The target was a helix-turn-helix protein from Actinomycetes, or possibly one domain of it.

Target sequence: MRCVRQHDGMEPPPAIDTDPRVVGDRLRQLRQARGVSLTELANRAGIDRVTLSDVETGATNPTLKMLWAITAQLGVPIGAILDAPPEPQIMRGTAMEAELLEAFEDAYVTYELYRVRVPPGLTQTSPAHHEGVTEHVTVFTGTLSAGPIREPLTAGPGDHISWRSDVPHGYRAHGPDVVRATLLMRYPVKL

Starting minibinder sequence: LRVYLKFRGNDVEVEIEGDPEAARELRELLEEVIRQIRELFVPKVFEILVTLDARRLAEEIERRR

Computed backbone of the complex, before any changes:
């Protein structure tokens, strides 16, 4: 049985599969609950104020990089703004696709498990996530270079790597093969 | 391929059914992943990661056949 192609073999979907209006509404609610103005959040996240406004109203479909930048400033995992299953929740960046598979937590840590796909050619970058966030990757296909910009790690099939992602970091496929991997985001509770 | 996992804290027993060569490849890859993550996570997270990684590795091996 071969189910993998159904997701990847369809036409390229938008930057996120979730309705942008749902995502934007949740972002606005989280921002307002924290008493942060639109201008202040835009400044902190390094995003143009008009662009952030368009994201909150659903007029713009946010990229993975934008979602990471915004949620880092709000101190929440991306799962807090995504719509609930059963639909695939794929986020697309310049060089990486991430599909949320599961989210779970204990008293002190939230975990999000993603299936990721990194085609060769470009580097996906991410701004620092909030303090204490780490990322853990198991590679199944291809060769991945990922981690802090200053100290990237390399992983091939069957390798597991991890890094602190509260610093600027990136992901890149080496060689001609698409990288397929599992990514675990580990978000400690902000005290 | 069918994978049966029995967890005891951060230890896991692995049994694999299916084509012998595919099962051997899966065991090699999965045991290496287990070795690398055994001490990184509390038992609940270890169990979840091993289970999902076993499924993904099995699917990838079967795709290549």
């Amino acid at each position: 049985m071969r189910c993998v192609r159904q997701h990847d073999g369809m036409e390229p979907p938008p930057a996120i599969d979730t309705d942008p209006r749902v995502v934007g509404d949740r972002l606005r609610q989280l921002r307002q609950a924290r008493g942060v103005s639109l201008t202040e959040l835009a400044n902190r996240a390094g995003i143009d104020r008009v662009t952030l406004s368009d994201v909150e109203t659903g007029a713009t479909n946010p990229t993975l990089k934008m979602l990471w930048a915004i949620t880092a400033q709000l101190g929440v995992p991306i799962g807090a703004i995504l719509d609930a299953p059963p639909e695939p929740q794929i986020m697309r960046g310049t060089a990486m696709e991430a599909e949320l598979l599961e989210a779970f937590e204990d008293a002190y840590v939230t975990y999000e498990l993603y299936r990721v796909r990194v085609p060769p050619g470009l580097t996906q970058t991410s701004p620092a996530h909030h303090e204490g966030v780490t990322e853990h990757v198991t590679v199944f296909t291809g060769t991945l270079s990922a981690g802090p910009i200053r100290e990237p790690l390399t992983a091939g099939p069957g390798d597991h790597i991890s890094w602190r992602s509260d610093v600027p970091h990136g992901y890149r496929a080496h060689g001609p093969d698409v990288v397929r991997a599992t990514l675990l985001m580990r978000y400690p509770v902000k005290l | 391929l069918r994978v049966y996992l029995k967890f005891r804290g951060n230890d896991v027993e692995v049994e694999i059914e299916g084509d012998p060569e595919a099962a051997r490849e899966l065991r090699e890859l999965l045991e290496e992943v287990i070795r690398q993550i055994r001490e990184l996570f509390v038992p609940k997270v270890f169990e979840i990661l091993v289970t999902l990684d076993a499924r993904r590795l099995a699917e990838e091996i079967e795709r290549r056949r």

All structures and outcomes here were computed rather than measured, and real binding may differ.

The first mutant changed Gln36 to Asn, shortening an amide side chain in the binder's first helix. The starting design had no reliable placement on the target, so no partners could be assigned to Gln36. The mutation was predicted to be tolerated, with little difference either way. The mutant's placement was also uncertain, and the starting design remained the running best.

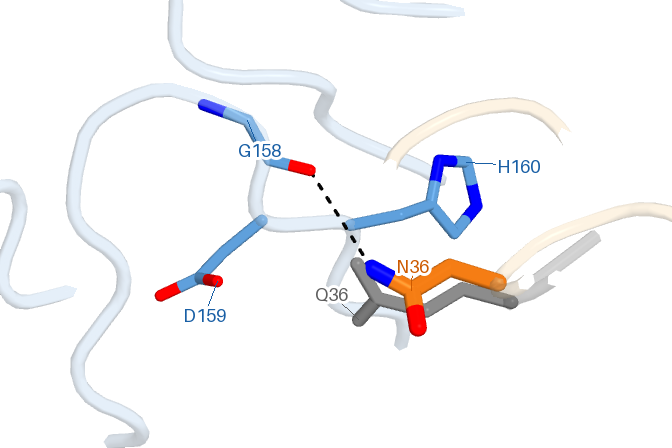
Gln36 to Asn, with the old side chain in gray, the new one in orange and the target's Gly158, Asp159 and His160 in blue. Only one of the repeated predictions is pictured each time, with dashes for its possible hydrogen bonds; a bond that most other predictions lack is treated as absent in the text.

Arg65 to Ala removed a long, positively charged side chain from the binder's C-terminal tail, where the arginine had no identifiable partner. This mutant was predicted to bind worse and was set aside. It adopted no definite position on the target, so no contact could account for the decline.

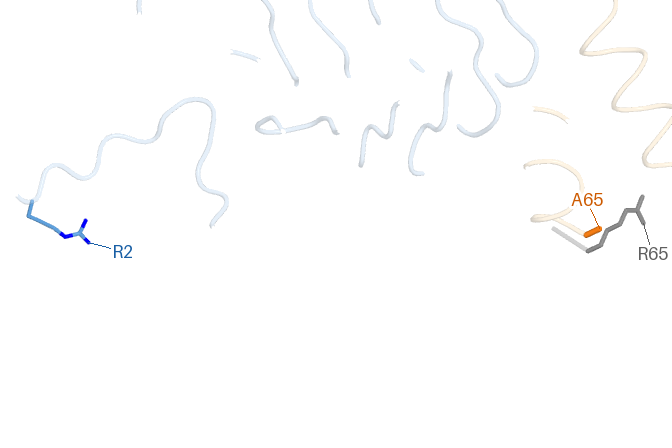
Arg65 to Ala, shown with the target's Arg2.

In the binder's first helix, Leu29 to Gly deleted a hydrophobic side chain whose target contacts were likewise unknown. The modelled interaction got weaker, and leucine was retained. The placement remained unresolved, but glycine favors helices much less than leucine does and offers no side chain for packing, so the binder's own fold may have suffered.

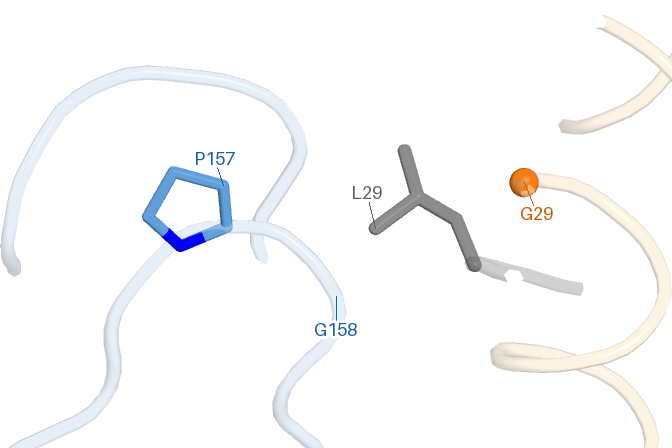
Leu29 to Gly, with Pro157 and Gly158 of the target.

Phe41 to Ser put a small polar group in the loop between the binder's helices, replacing an aromatic ring with no established partners. The mutation was predicted to be damaging and was dropped. Ser41 could not be placed reliably against the target, which left the loss of hydrophobic surface a plausible but unconfirmed cause.

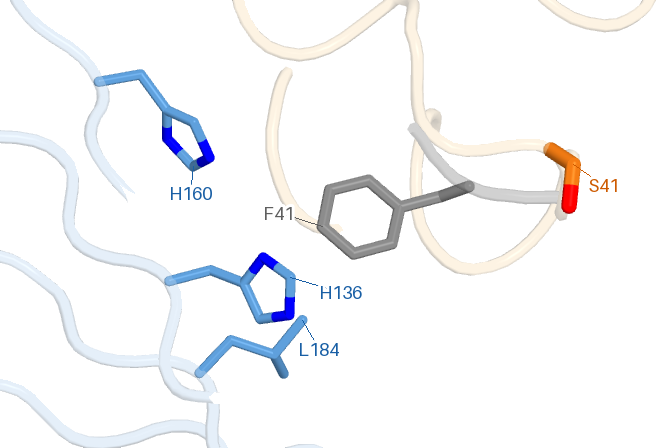
Phe41 to Ser, with the target's His136, His160 and Leu184.

Arg65 to Glu reversed the charge at the binder's C terminus, where the arginine's contacts were still undefined. Predicted binding was worse than for the starting design, which stayed the running best. Again no dependable arrangement of the complex emerged. Since alanine and glutamate both fell short, the positive charge may have been useful, although no contact showed how.

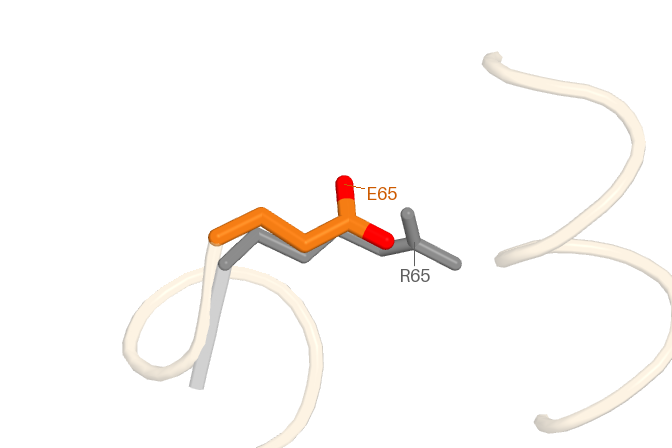
Arg65 to Glu, with the old binder superimposed on the new placement and no target residue near enough to draw.

Glu32 to Lys reversed a charge in the binder's first helix, where the glutamate had no assignable partner. The modelled interaction got far stronger, and this mutant became the running best. The binder now took up a defined position, with Lys32 lying against the target's Gly158 and forming a salt bridge with its Asp159. A glutamate there would probably have repelled Asp159, so the mutation appeared to exchange repulsion for attraction.

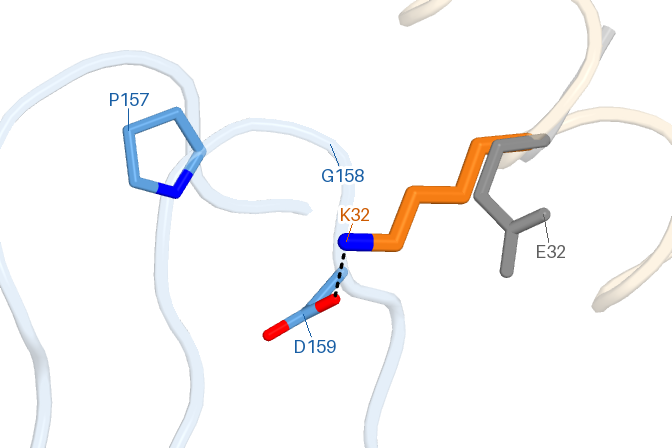
Glu32 to Lys, with the target's Pro157, Gly158 and Asp159.

Val33 to Met lengthened the next side chain along the same helix, where valine had rested on the target's Thr138 and Gly158. The mutant was predicted to bind worse than the running best and was not kept. Met33 only grazed those two residues, and in the binder's second helix Leu52 lost its contact with the target's Thr182. The site probably suited a compact, branched group better than a long, flexible one.

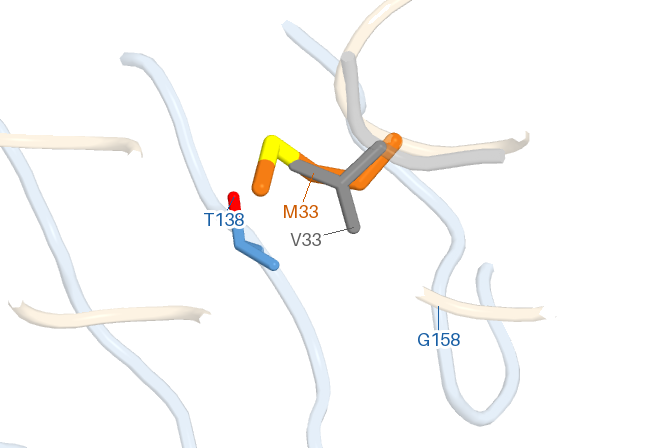
Val33 to Met, shown with Thr138 and Gly158 of the target.

Asp53 to Trp placed a bulky ring system in the binder's second helix. The aspartate had formed hydrogen bonds with the target's Thr138 and Thr182 while fitting against Thr138 and Phe140. This mutation was predicted to be severely damaging, so aspartate stayed. Trp53 still touched Thr138 and Phe140 but made neither hydrogen bond. A small carboxylate can accept bonds from two threonine hydroxyls at once, a role for which hydrophobic bulk was apparently no substitute.

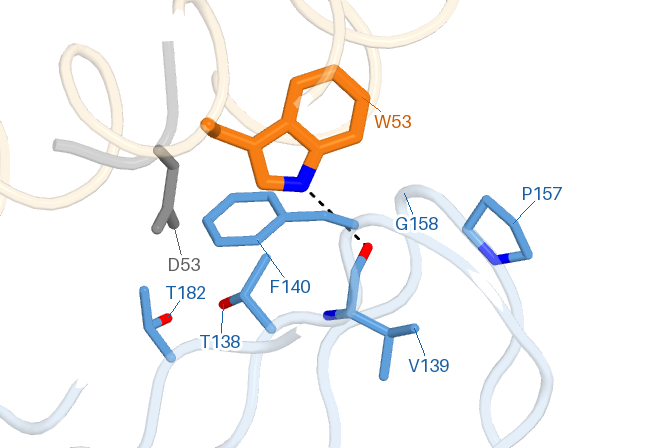
Asp53 to Trp, with target residues including Thr138, Phe140 and Thr182.

Farther along that helix, Glu60 to Met replaced an acidic residue that had been hydrogen bonded to the target's Thr141. The result was a weaker modelled interaction, and the running best was unchanged. Methionine lay across the target's Phe140, Thr141 and Arg180 without the hydrogen bond. The added packing seemed not to repay the loss of a polar bond and of a negative charge near Arg180.

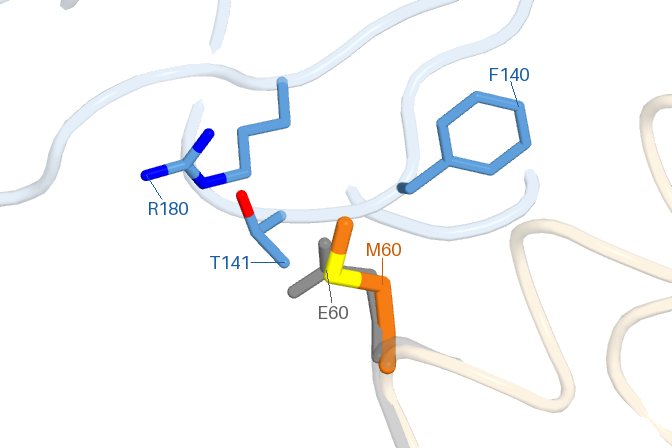
Glu60 to Met, with the target's Phe140, Thr141 and Arg180.

Leu52 to Arg introduced a charge into the binder's second helix, where leucine had nestled against the target's Leu101, Leu113 and Thr182. Predicted binding was about the same, and the mutation was not carried forward. Arg52 kept the contact with Leu113, gave up the other two and formed a salt bridge with the target's Glu102. The new ion pair may have roughly offset the lost packing.

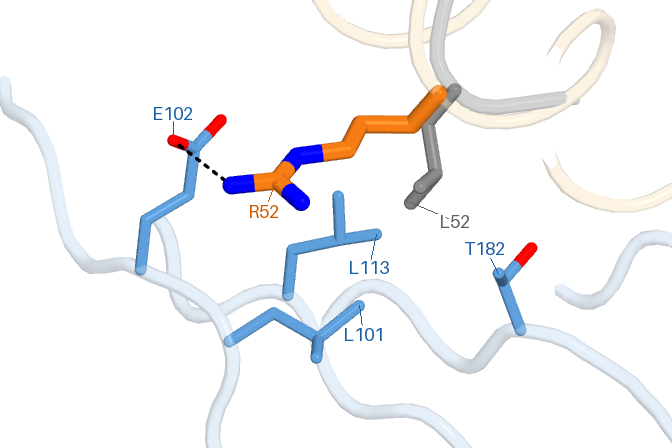
Leu52 to Arg, with Leu101, Glu102, Leu113 and Thr182 of the target.

Phe41 to Leu exchanged the aromatic ring in the binder's loop for a smaller aliphatic group. In the running best, that ring leaned on the target's His136 and Leu184. The modelled interaction weakened, and phenylalanine was retained. Leu41 reached only Leu184. Elsewhere, the binder's Leu29 gained a contact with the target's Gly158, while its Leu49 lost one with Leu184. With both serine and leucine faring worse, the position seemed to call for a large ring able to span the histidine and the leucine.

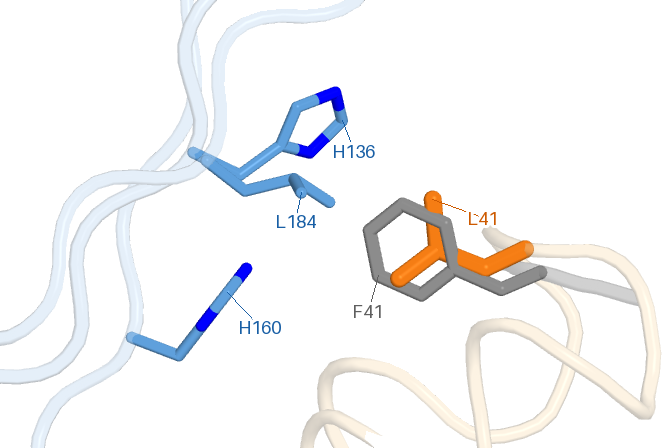
Phe41 to Leu, shown with the target's His136, His160 and Leu184.

Arg56 to Phe removed a positive charge from the binder's second helix. The arginine had pressed against the target's Phe140 and Arg115, bringing two like charges close together. The mutation was predicted to be advantageous and joined Lys32 in the running best. Phe56 kept both partners and added the target's Leu101 and Thr182, which the binder's Leu52 ceased to touch. Other binder residues also gained contacts: Glu59 formed a salt bridge with Arg115, Leu49 met Leu113, and Glu60 met Arg180. The neutral ring probably relieved the repulsion while covering a largely nonpolar patch.

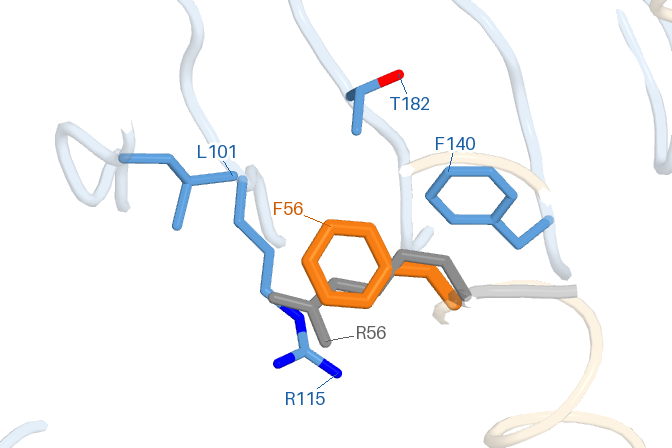
Arg56 to Phe, with the target's Leu101, Arg115, Phe140 and Thr182.

Arg55 to Ile made the neighboring binder position hydrophobic, replacing an arginine that had no lasting contact with the target. The modelled interaction was essentially unchanged, and the running best stood. Isoleucine found no consistent partner either, which suggested that this position lay outside the interface.

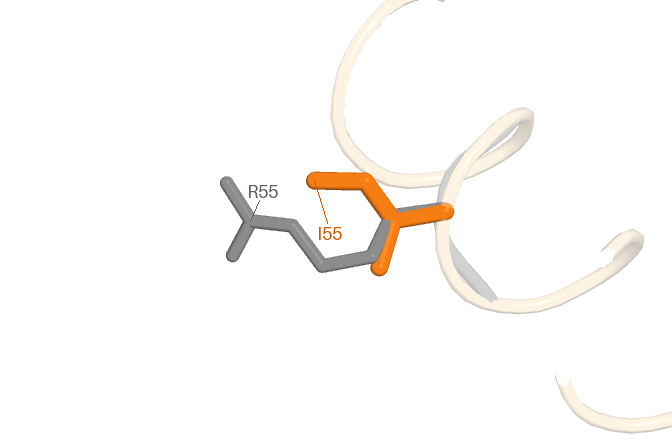
Arg55 to Ile, with no target residue close enough to be shown.

Near the start of the binder's second helix, Lys44 to Ile replaced a lysine that had merely brushed the target's Glu105. This mutant was predicted to bind far worse and was discarded. It no longer had a reliable position on the target. So faint a contact did not explain so large an effect, although longer-range attraction to Glu105 or the local shape of the helix may have mattered.

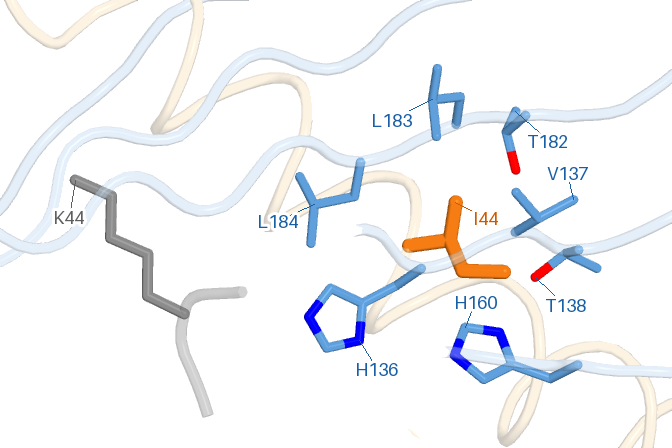
Lys44 to Ile, with the mutant superimposed on the earlier placement and target residues including His136, Thr138, His160 and Leu184.

Leu49 to His put a polar ring into the binder's second helix, where leucine had sat against the target's Leu113 and Leu184. The modelled interaction got much weaker, and leucine stayed. The complex was too uncertain for any partners to be assigned to His49. Burying its ring nitrogens against two leucines, which offer no side-chain hydrogen bonds, would probably have been costly.

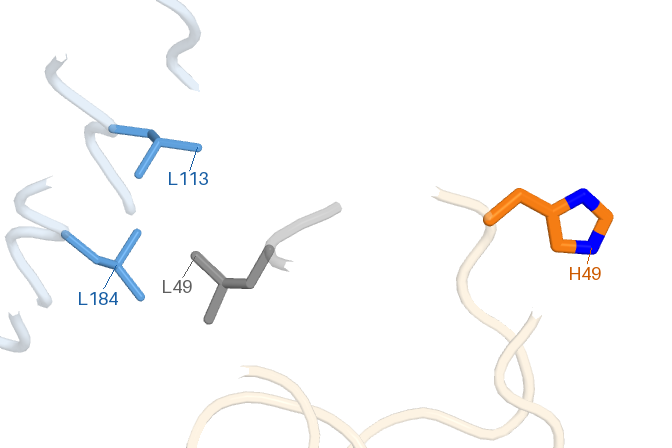
Leu49 to His, with the mutant superimposed on the earlier placement beside the target's Leu113 and Leu184.

The best design overall carried Glu32 to Lys and Arg56 to Phe, and it was predicted to bind far better than the starting design, through a well-defined interface.

Final minibinder sequence: LRVYLKFRGNDVEVEIEGDPEAARELRELLEKVIRQIRELFVPKVFEILVTLDARFLAEEIERRR

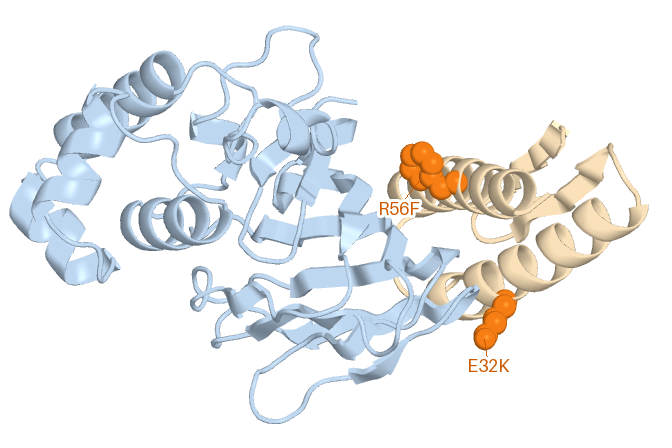
The whole final complex, with the target in pale blue, the binder in pale orange and the side chains of Lys32 and Phe56 as orange spheres.

The predictions favored a binder that laid two helices and their connecting loop across the target's strands. On the first helix, they favored a positive charge at position 32 opposite the target's Asp159, and a compact hydrophobic group at 33. In the final model, the binder's Gln36 also formed hydrogen bonds with the backbone of the target's Gly158 and His160, although it was varied only before the binder had a defined placement. In the loop, an aromatic ring at 41 was preferred to smaller side chains.

Along the second helix, the binder's Val45, Ile48 and Leu49 covered a hydrophobic surface formed by the target's Phe104, Tyr111, Leu113 and Leu184, though of these three only Leu49 was tested. The predictions also favored a small hydrogen-bond acceptor at 53 for the target's Thr138 and Thr182, a neutral aromatic ring at 56, and glutamate at 60, which paired with the target's Arg180 as the binder's Glu59 did with Arg115. Positions 52 and 55 each tolerated the substitution tried. The changes to avoid, on these predictions, were like charges facing the target's Asp159 or Arg115, hydrophobic replacements for the binder's Asp53 or Glu60, a polar ring at 49, glycine at 29, and the loss of Lys44 or Arg65.